# Fitting a minibinder to a DUF4369 domain

This site asks a binder to cover nonpolar side chains on a beta sheet and pair with an exposed strand edge, while accommodating the charged residues around both. The target is a DUF4369 domain-containing protein from Cytophagales, and the binder has 78 residues.

Target sequence: MKYRSALLSGLVTLLSSVAHSQCVVSQDAKNRVITTCQFYAPKNGLLVNRPDRSQALTQVTFLGSEYLTYPIWQDGTLESGDPKKPIPCQIAFNIATNVVKCRFEGDEQEYEVQPEAFTIHDMRFTSQLRDKGSKTSRVYYMVLYAGKTRLLKQIRSNLSVVKRDAYSLEQSFDGTFINSKTYFIQRNNERLRVVNLSRKSVLGVLKDPTSQLDNYITQRKLDVNQLVDVVAYYDGFQK

Starting binder: MSEELQKITITIYDKDGKKVKEVILTRKEPLTLSSALSYAFEYLEEPEGDKYDKLIIKTNDGSKYNITLEPKNKLKKK

In silico complex, binder last:
């Protein structure tokens, strides 16, 4: 614990001059999620140039955010190690970096964690280690269906930045967070297989020598709920 | 606090998907969105910045930022 509170009243003017290099997620008047970032941009310099070079404070505004949810912090649970008891906490899931943070009641500190599984709001996530030999990081997948066969969804966010222009004629954004989704099927304990929302892709991944699944799927294109139903149907006759 | 330096790799691709630059750096502080933007904007200010299409910043622990660099011509400009 720091003794900074004793000096805060004397630093009011300094606080207004020191708020740099951060991003704040908010909601605009049209209920759009907005990320506003301030940072120093090195003027015409190399990235690893001098540590103390001329810089200009820059502000940008993006549509969307790097987080799964808004508000960022949601009620959730962590699961790790011995399973039994989920640990309730506030969860923030960064889908741009695949990082989970938590806050516990009575503690103002944020913790970066790597649970085996977690929930945020009403969504459940499971994980796999990034590498067979890696002990340091996990990849998180939303669980859409769980049985002997699992249907998983990976959500990623990528930032698209518009080059700075003095001619921003509208109140346009300096960029946008674009979410992408990838679906996976896992039979038993096999490796994850990518699946698309189509009959052809599902039949290619879920081997069905008796054609039971082939007769069940009549549409060429599937939505997510139909994909869940298909996987659950397959799981019902898998031995 | 561990003084483990964080190694990051910045890879830049052109519009054809060809890698045109790769830079390896070390940092004491964790990579944040603000620091990633600082890198991205520095590259946008380079003379050849108009050629850059995508910037990927990865840490040795696997966290990364994928940043698409949209040229002015693709946006409504006057």
């Amino acid at each position: 614990m720091k003794y900074r509170s004793a000096l805060l009243s004397g630093l009011v003017t300094l606080l207004s001059s020191v708020a740099h290099s951060q991003c704040v997620v908010s909601q605009d008047a049209k209920n759009r999620v907005i990320t506003t970032c301030q940072f120093y941009a090195p003027k015409n310099g190399l990235l690893v140039n001098r540590p103390d070079r001329s810089q200009a404070l820059t502000q940008v505004t993006f549509l969307g955010s790097e987080y799964l949810t808004y508000p960022i912090w949601q009620d959730g649970t962590l699961e790790s190690g011995d399973p039994k008891k989920p640990i309730p906490c506030q969860i923030a899931f960064n889908i741009a970096t695949n990082v989970v943070k938590c806050r516990f009641e009575g503690d103002e500190q944020e913790y970066e964690v790597q649970p085996e599984a977690f929930t945020i709001h009403d969504m459940r996530f499971t994980s796999q280690l990034r590498d067979k030999g890696s002990k340091t990081s996990r990849v998180y997948y939303m669980v859409l269906y769980a049985g002997k066969t699992r249907l998983l969804k990976q959500i990623r966010s990528n930032l698209s930045v518009v080059k700075r222009d003095a001619y921003s004629l509208e109140q346009s954004f300096d960029g946008t967070f674009i979410n992408s989704k990838t679906y996976f099927i896992q039979r038993n304990n096999e490796r994850l297989r990518v699946v698309n929302l189509s009959r052809k892709s599902v039949l290619g991944v879920l081997k069905d020598p008796t054609s039971q699944l082939d007769n069940y799927i009549t549409q060429r294109k599937l939505d997510v709920n139909q994909l869940v139903d298909v996987v659950a149907y397959y799981d019902g006759f898998q031995k | 606090m561990s003084e483990e330096l964080q190694k990051i790799t910045i890879t830049i691709y052109d519009k054809d998907g060809k890698k045109v630059k790769e830079v390896i750096l070390t940092r004491k502080e964790p990579l944040t969105l603000s620091s990633a933007l600082s890198y991205a904007f520095e590259y946008l200010e380079e003379p050849e910045g108009d050629k850059y299409d995508k910037l990927i910043i990865k840490t040795n622990d696997g966290s990364k930022y994928n940043i698409t660099l949209e040229p002015k011509n693709k946006l409504k400009k006057k």

All structures and outcomes here are computed, and none comes from a laboratory measurement.

At the start, the binder's first helix lays L33, L37 and F41 against a target surface that includes C23, C37, F39 and F62. Its fourth strand pairs with the target backbone from L159 to K163. Each round changes the incumbent, the best design so far, and is compared with it.

## Round 1: F41M + N66W

Predicted binding is much weaker, and the starting design stays. Binder F41 touches target F39, V161 and R164, whereas methionine reaches only F39. W66 preserves the asparagine's contact with target N158 and its backbone pairing with L159. Losing the broad aromatic face at 41 is a plausible cause, though neither change is tested alone.

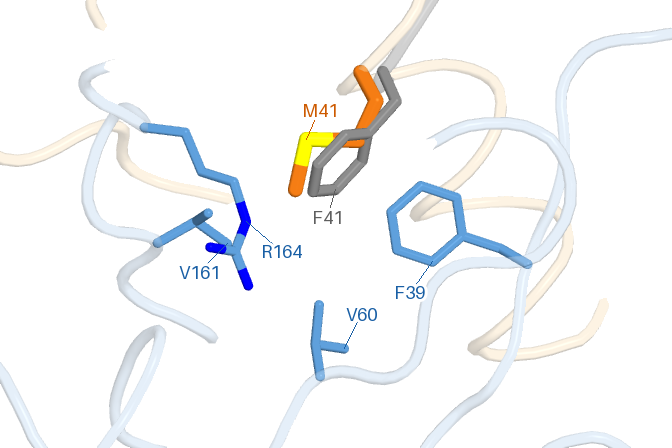
F41M beside target F39, V60, V161 and R164, with the old side chain gray, the new one orange and target residues blue. These views use one predicted model apiece and draw its polar contacts as dashes; the text goes by what most predictions agree on, which may be fewer bonds.

## Round 2: E45A

This design ranks higher and becomes the incumbent. The glutamate, in the binder's first helix, only grazes target N44, while alanine rests against target P42. A small, helix-friendly methyl group probably suits the proline ring better than a long, charged side chain.

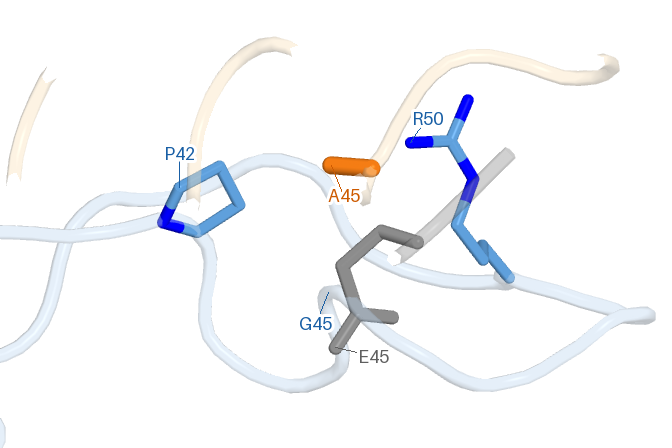
E45A with target P42, G45 and R50.

## Round 3: I67D

The change is expected to reduce affinity and is dropped. I67, on the binder's pairing strand, lies against target V161. Aspartate finds no lasting contact, and the binder adopts a different pose. A carboxylate is costly to bury and favors strands less than isoleucine does, so either property could be responsible.

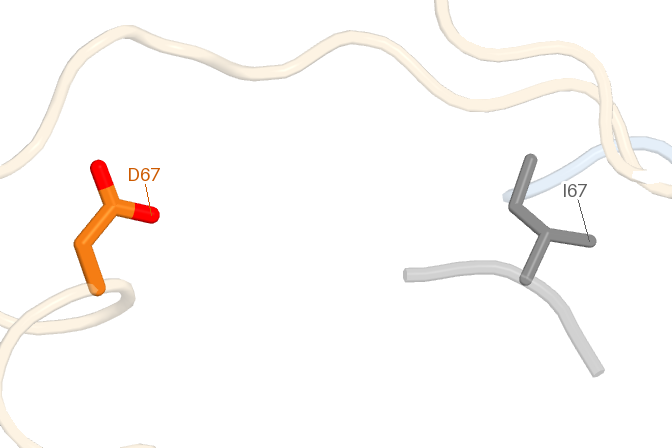
I67D, with the old binder overlaid on the new pose and no target residue near enough to be drawn.

## Round 4: E42N

The ranking is essentially unchanged, so E42 stays. At this helix position, both side chains touch target P42 and hydrogen-bond to Q55. A neutral amide appears able to do the carboxylate's job.

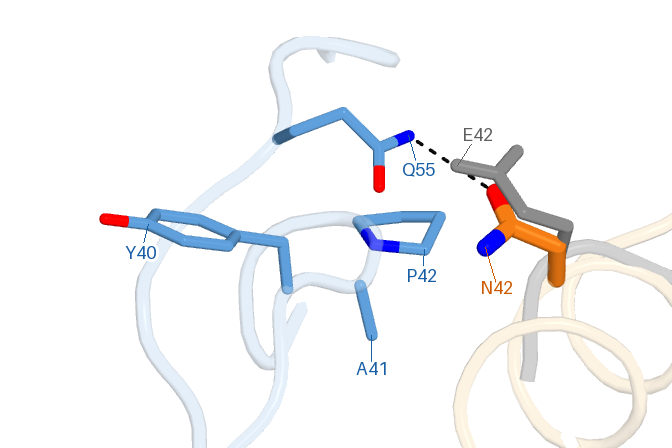
E42N with target Y40, A41, P42 and Q55.

## Round 5: S38I

Predicted binding holds about level, and the incumbent stands. Binder S38 touches target F39 and hydrogen-bonds to the backbone of Y40. Isoleucine keeps the F39 contact but has no hydroxyl for the bond. Elsewhere, binder Y65 gains target A96, while binder S34, T68 and L75 lose some packing. The extra nonpolar surface may offset these losses.

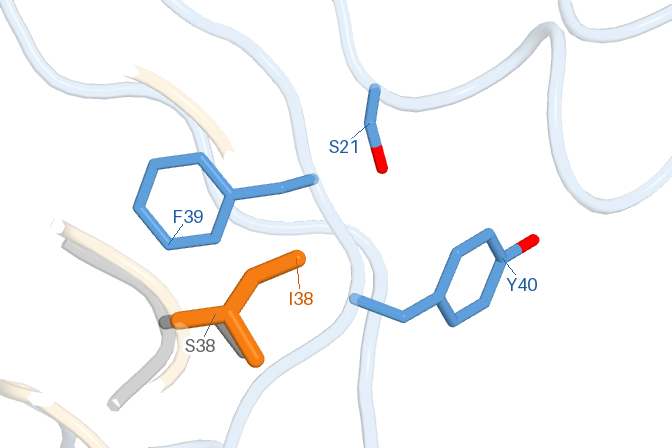
S38I with target S21, F39 and Y40.

## Round 6: L37W

The design ranks far lower and is set aside. Binder L37 sits against target C37, F39 and F62. Tryptophan leaves C37 and reaches V60 and V161, and the pose shifts. Binder S34 loses target S21 and Q22, and the bond from S38 to target Y40 breaks. Despite new contacts elsewhere, the indole seems too large for the helix to remain seated as before.

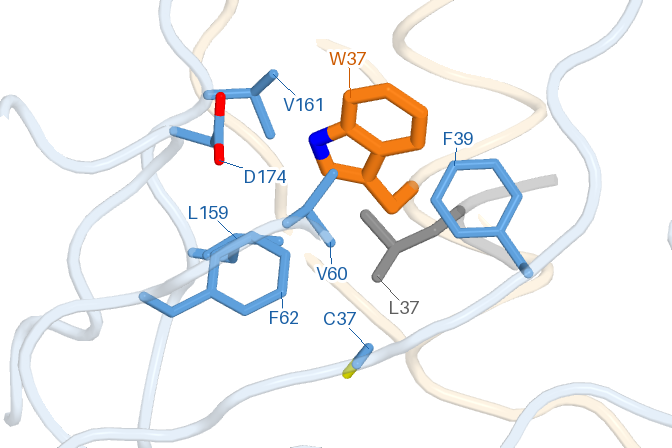
L37W among target C37, F39, V60, F62 and V161.

## Round 7: S63R

This change is expected to enhance affinity and joins E45A in the incumbent. Serine, on the binder's fourth strand, scarcely reaches target T97 and V99. Arginine lies against V99 and forms a salt bridge with target E112, so both its length and its charge probably help. Binder K64 also ceases to sit near the like charge of target R156, and Y65 gains target A96.

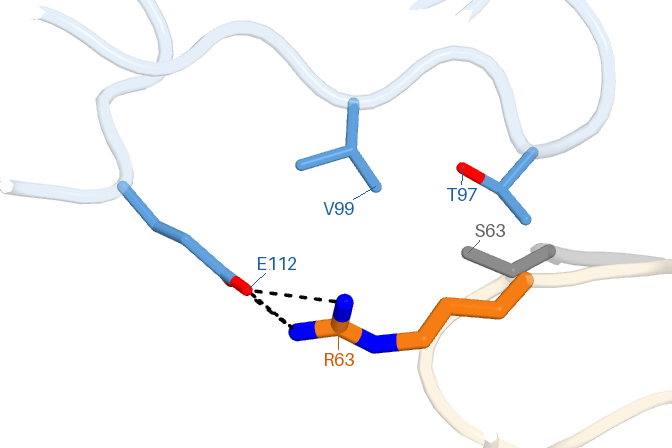
S63R with target T97, V99 and E112.

## Round 8: L33F + L44F

Predicted binding is much weaker, and neither helix change is kept. F33 retains the leucine's contacts with target C23, C37, E66 and F177 and adds F62 and L159. F44 trades packing against target K163 for contact with V161 and a backbone hydrogen bond to K163. The pose shifts, separating binder S34, S38 and E42 from target Q22, Y40 and P42, respectively. This round alone cannot apportion the loss between the rings.

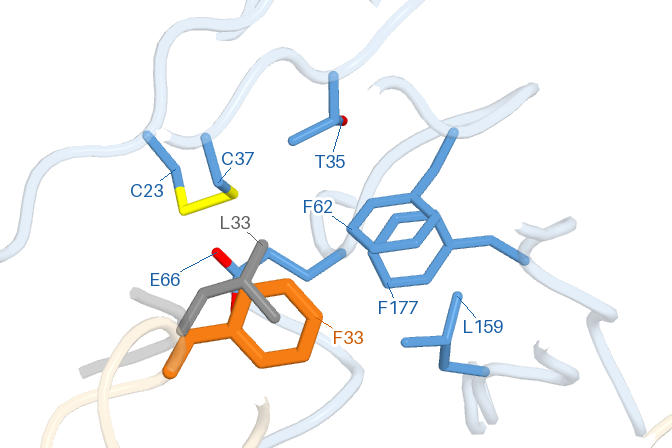
L33F among target C23, C37, F62, E66, L159 and F177.

## Round 9: L33F

Alone, this change also ranks far lower, so L33 remains. The ring again adds target F62 and L159, but binder S38 loses its bond to target Y40, and binder E42 loses target P42 and Q55. Extra bulk here apparently disturbs contacts farther along the helix. L33F could therefore account for round 8, leaving the effect of L44F unresolved.

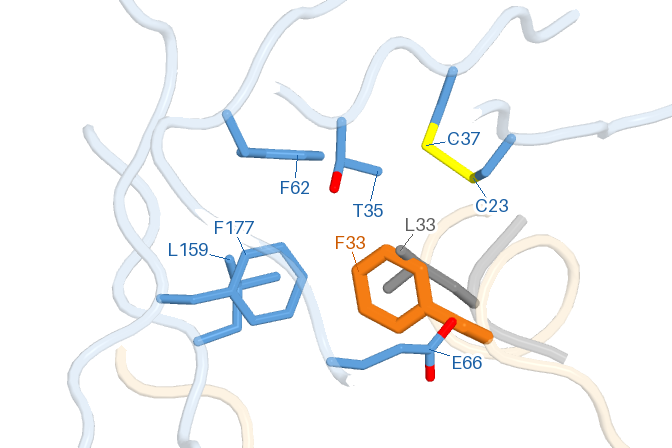
L33F as a single change, with target C23, C37, F62, E66, L159 and F177.

## Round 10: M1Y

The design ranks about the same and is not adopted. Neither residue at the binder's N-terminus holds a contact with the target. Binder K72 picks up packing against target K163, without evident benefit.

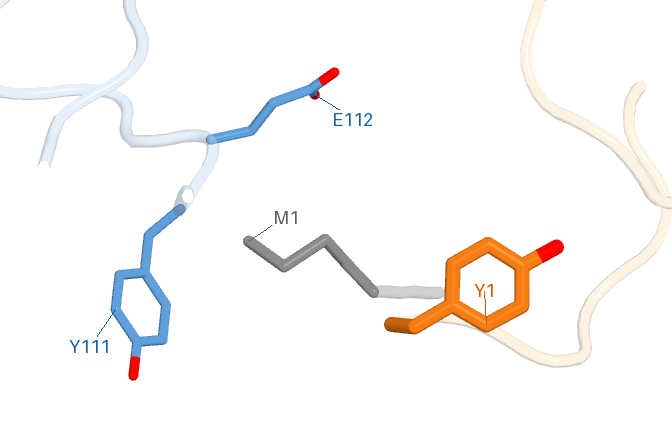
M1Y with target Y111 and E112.

## Round 11: M1H + E42D

Expected affinity barely moves, and the incumbent stays. Histidine at the terminus likewise has no stable target partner. The shorter D42 keeps the hydrogen bond to target Q55 but gives up P42, and binder S34 loses its packing against target S21. Together with round 4, this suggests that position 42 accepts several polar side chains that can reach Q55.

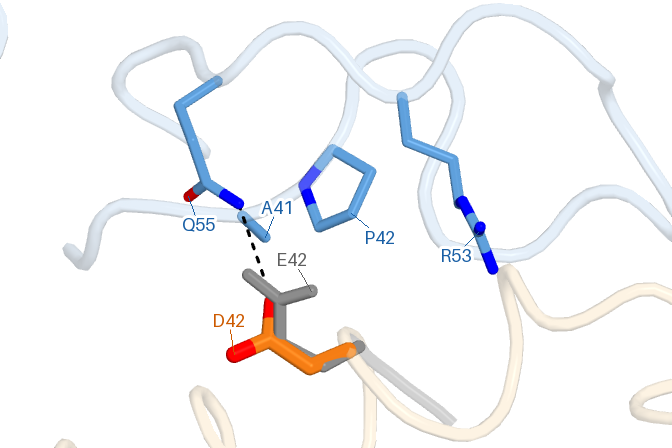
E42D with target A41, P42, R53 and Q55.

## Round 12: L37Y + R63D

The pair is expected to reduce affinity sharply and is discarded. Like the earlier tryptophan, Y37 leaves target C37 and reaches V60 and V161, this time adding D174. The pose shifts, and binder S38 again loses its bond to target Y40. D63 gives up target V99 and the E112 salt bridge, merely brushing R130. Crowding at 37 and charge reversal at 63 are both plausible causes.

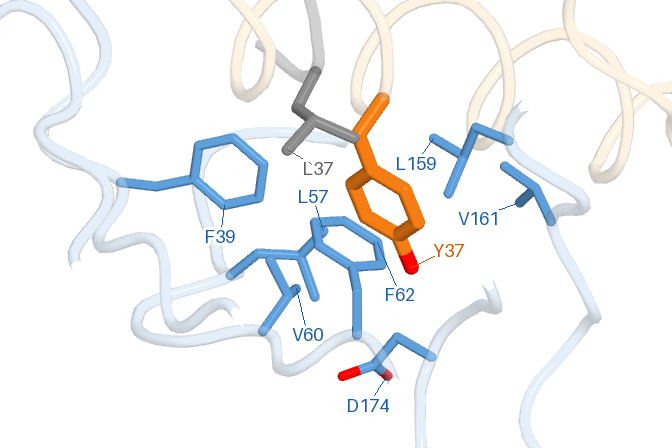
L37Y among target F39, V60, F62, V161 and D174.

## Round 13: S38I + N66P

Predicted binding is far weaker, so both changes are dropped. I38 again keeps target F39 without bonding to Y40. Binder N66 hydrogen-bonds to target N158 and pairs with the L159 backbone, whereas proline, which lacks a backbone NH, makes only glancing contact with either. The pose shifts, and binder E42, A45 and I67 also lose contacts. Since S38I is about neutral on an earlier incumbent, broken strand pairing is the likelier explanation.

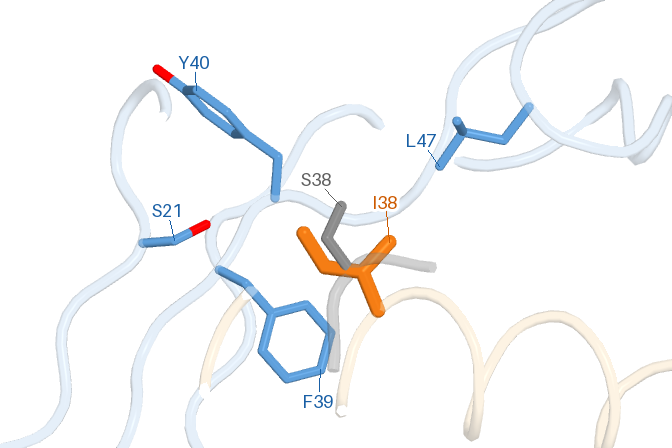
S38I with target S21, F39, Y40 and L47.

## Round 14: L33I + K77N

This design ranks lower and is not kept. I33 holds target C23, E66 and F177 but loses C37. Binder S38 loses target F39, and K64 again approaches the like charge of target R156. Neither residue at 77, in the binder's second helix, engages the target consistently. Isoleucine's branching may fit less well than leucine's, though its effect is not isolated.

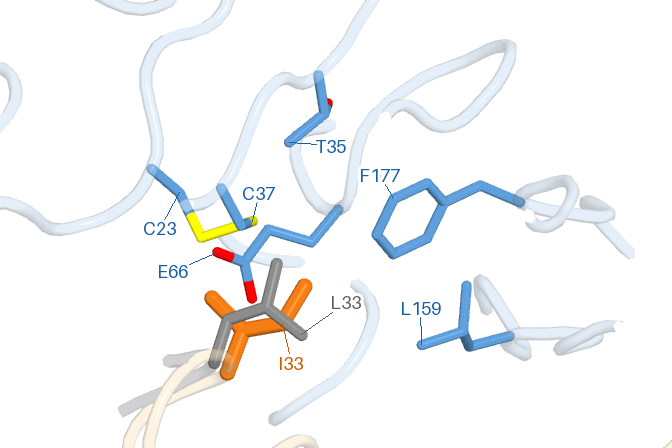
L33I among target C23, C37, E66, L159 and F177.

## Round 15: Q6Y + K72E

Predicted binding is stronger, and both changes enter the incumbent. On the binder's first strand, Y6 lies against target K135, where glutamine has no persistent contact. In the second helix, K72 only skims target V162 and K163. E72 packs against V162, pairs with the K163 backbone, forms a salt bridge with R164 and hydrogen-bonds to S168, although binder E70 loses its bond to target S160. An acid plausibly suits this basic stretch, but the gain belongs to the pair.

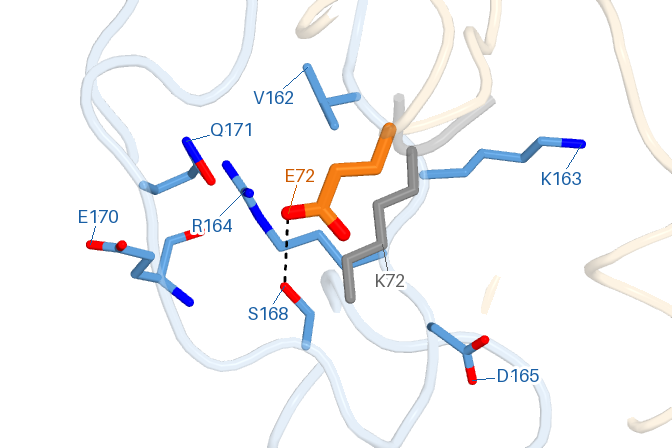
K72E with target V162, K163, R164 and S168.

## The resulting design

The best design carries Q6Y + E45A + S63R + K72E. It ranks far higher than the start, and its interface is predicted with confidence.

Final binder: MSEELYKITITIYDKDGKKVKEVILTRKEPLTLSSALSYAFEYLAEPEGDKYDKLIIKTNDGRKYNITLEPENKLKKK

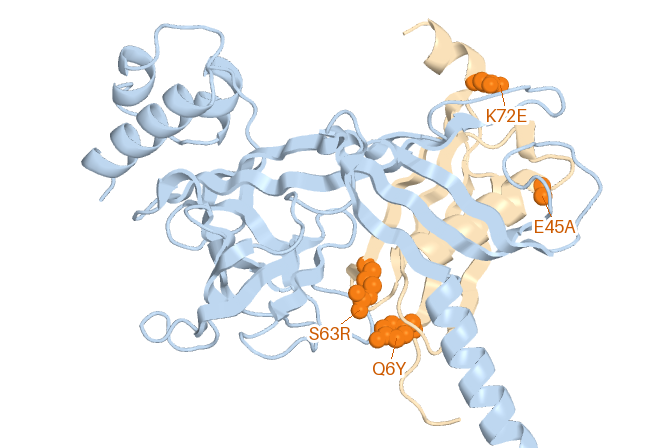
The final complex, with the target pale blue, the binder pale orange and side chains that differ from the start shown as orange spheres.

## What this target wants

The predictions favor a closely fitted nonpolar helix face. Leucine suits binder position 33, against target C23, C37 and F177, and position 37, against C37, F39 and F62. Aromatic replacements at either position touch more target residues, yet every design carrying one ranks far lower. Phenylalanine at 41, covering target F39, V60 and V161, appears worth keeping, while small alanine at 45 suits target P42.

They also favor an unbroken binder strand, with positions 66, 68 and 70 paired to the target's L159 to K163 edge and a nonpolar residue at 67 against V161. Aspartate at 67 and, probably, proline at 66 should be avoided.

Around this core, the preferred design places arginine at 63 toward target E112 and, on joint evidence, glutamate at 72 toward R164 and tyrosine at 6 against K135. Binder positions 1, 38 and 42 tolerate the alternatives tried, with no clear predicted gain.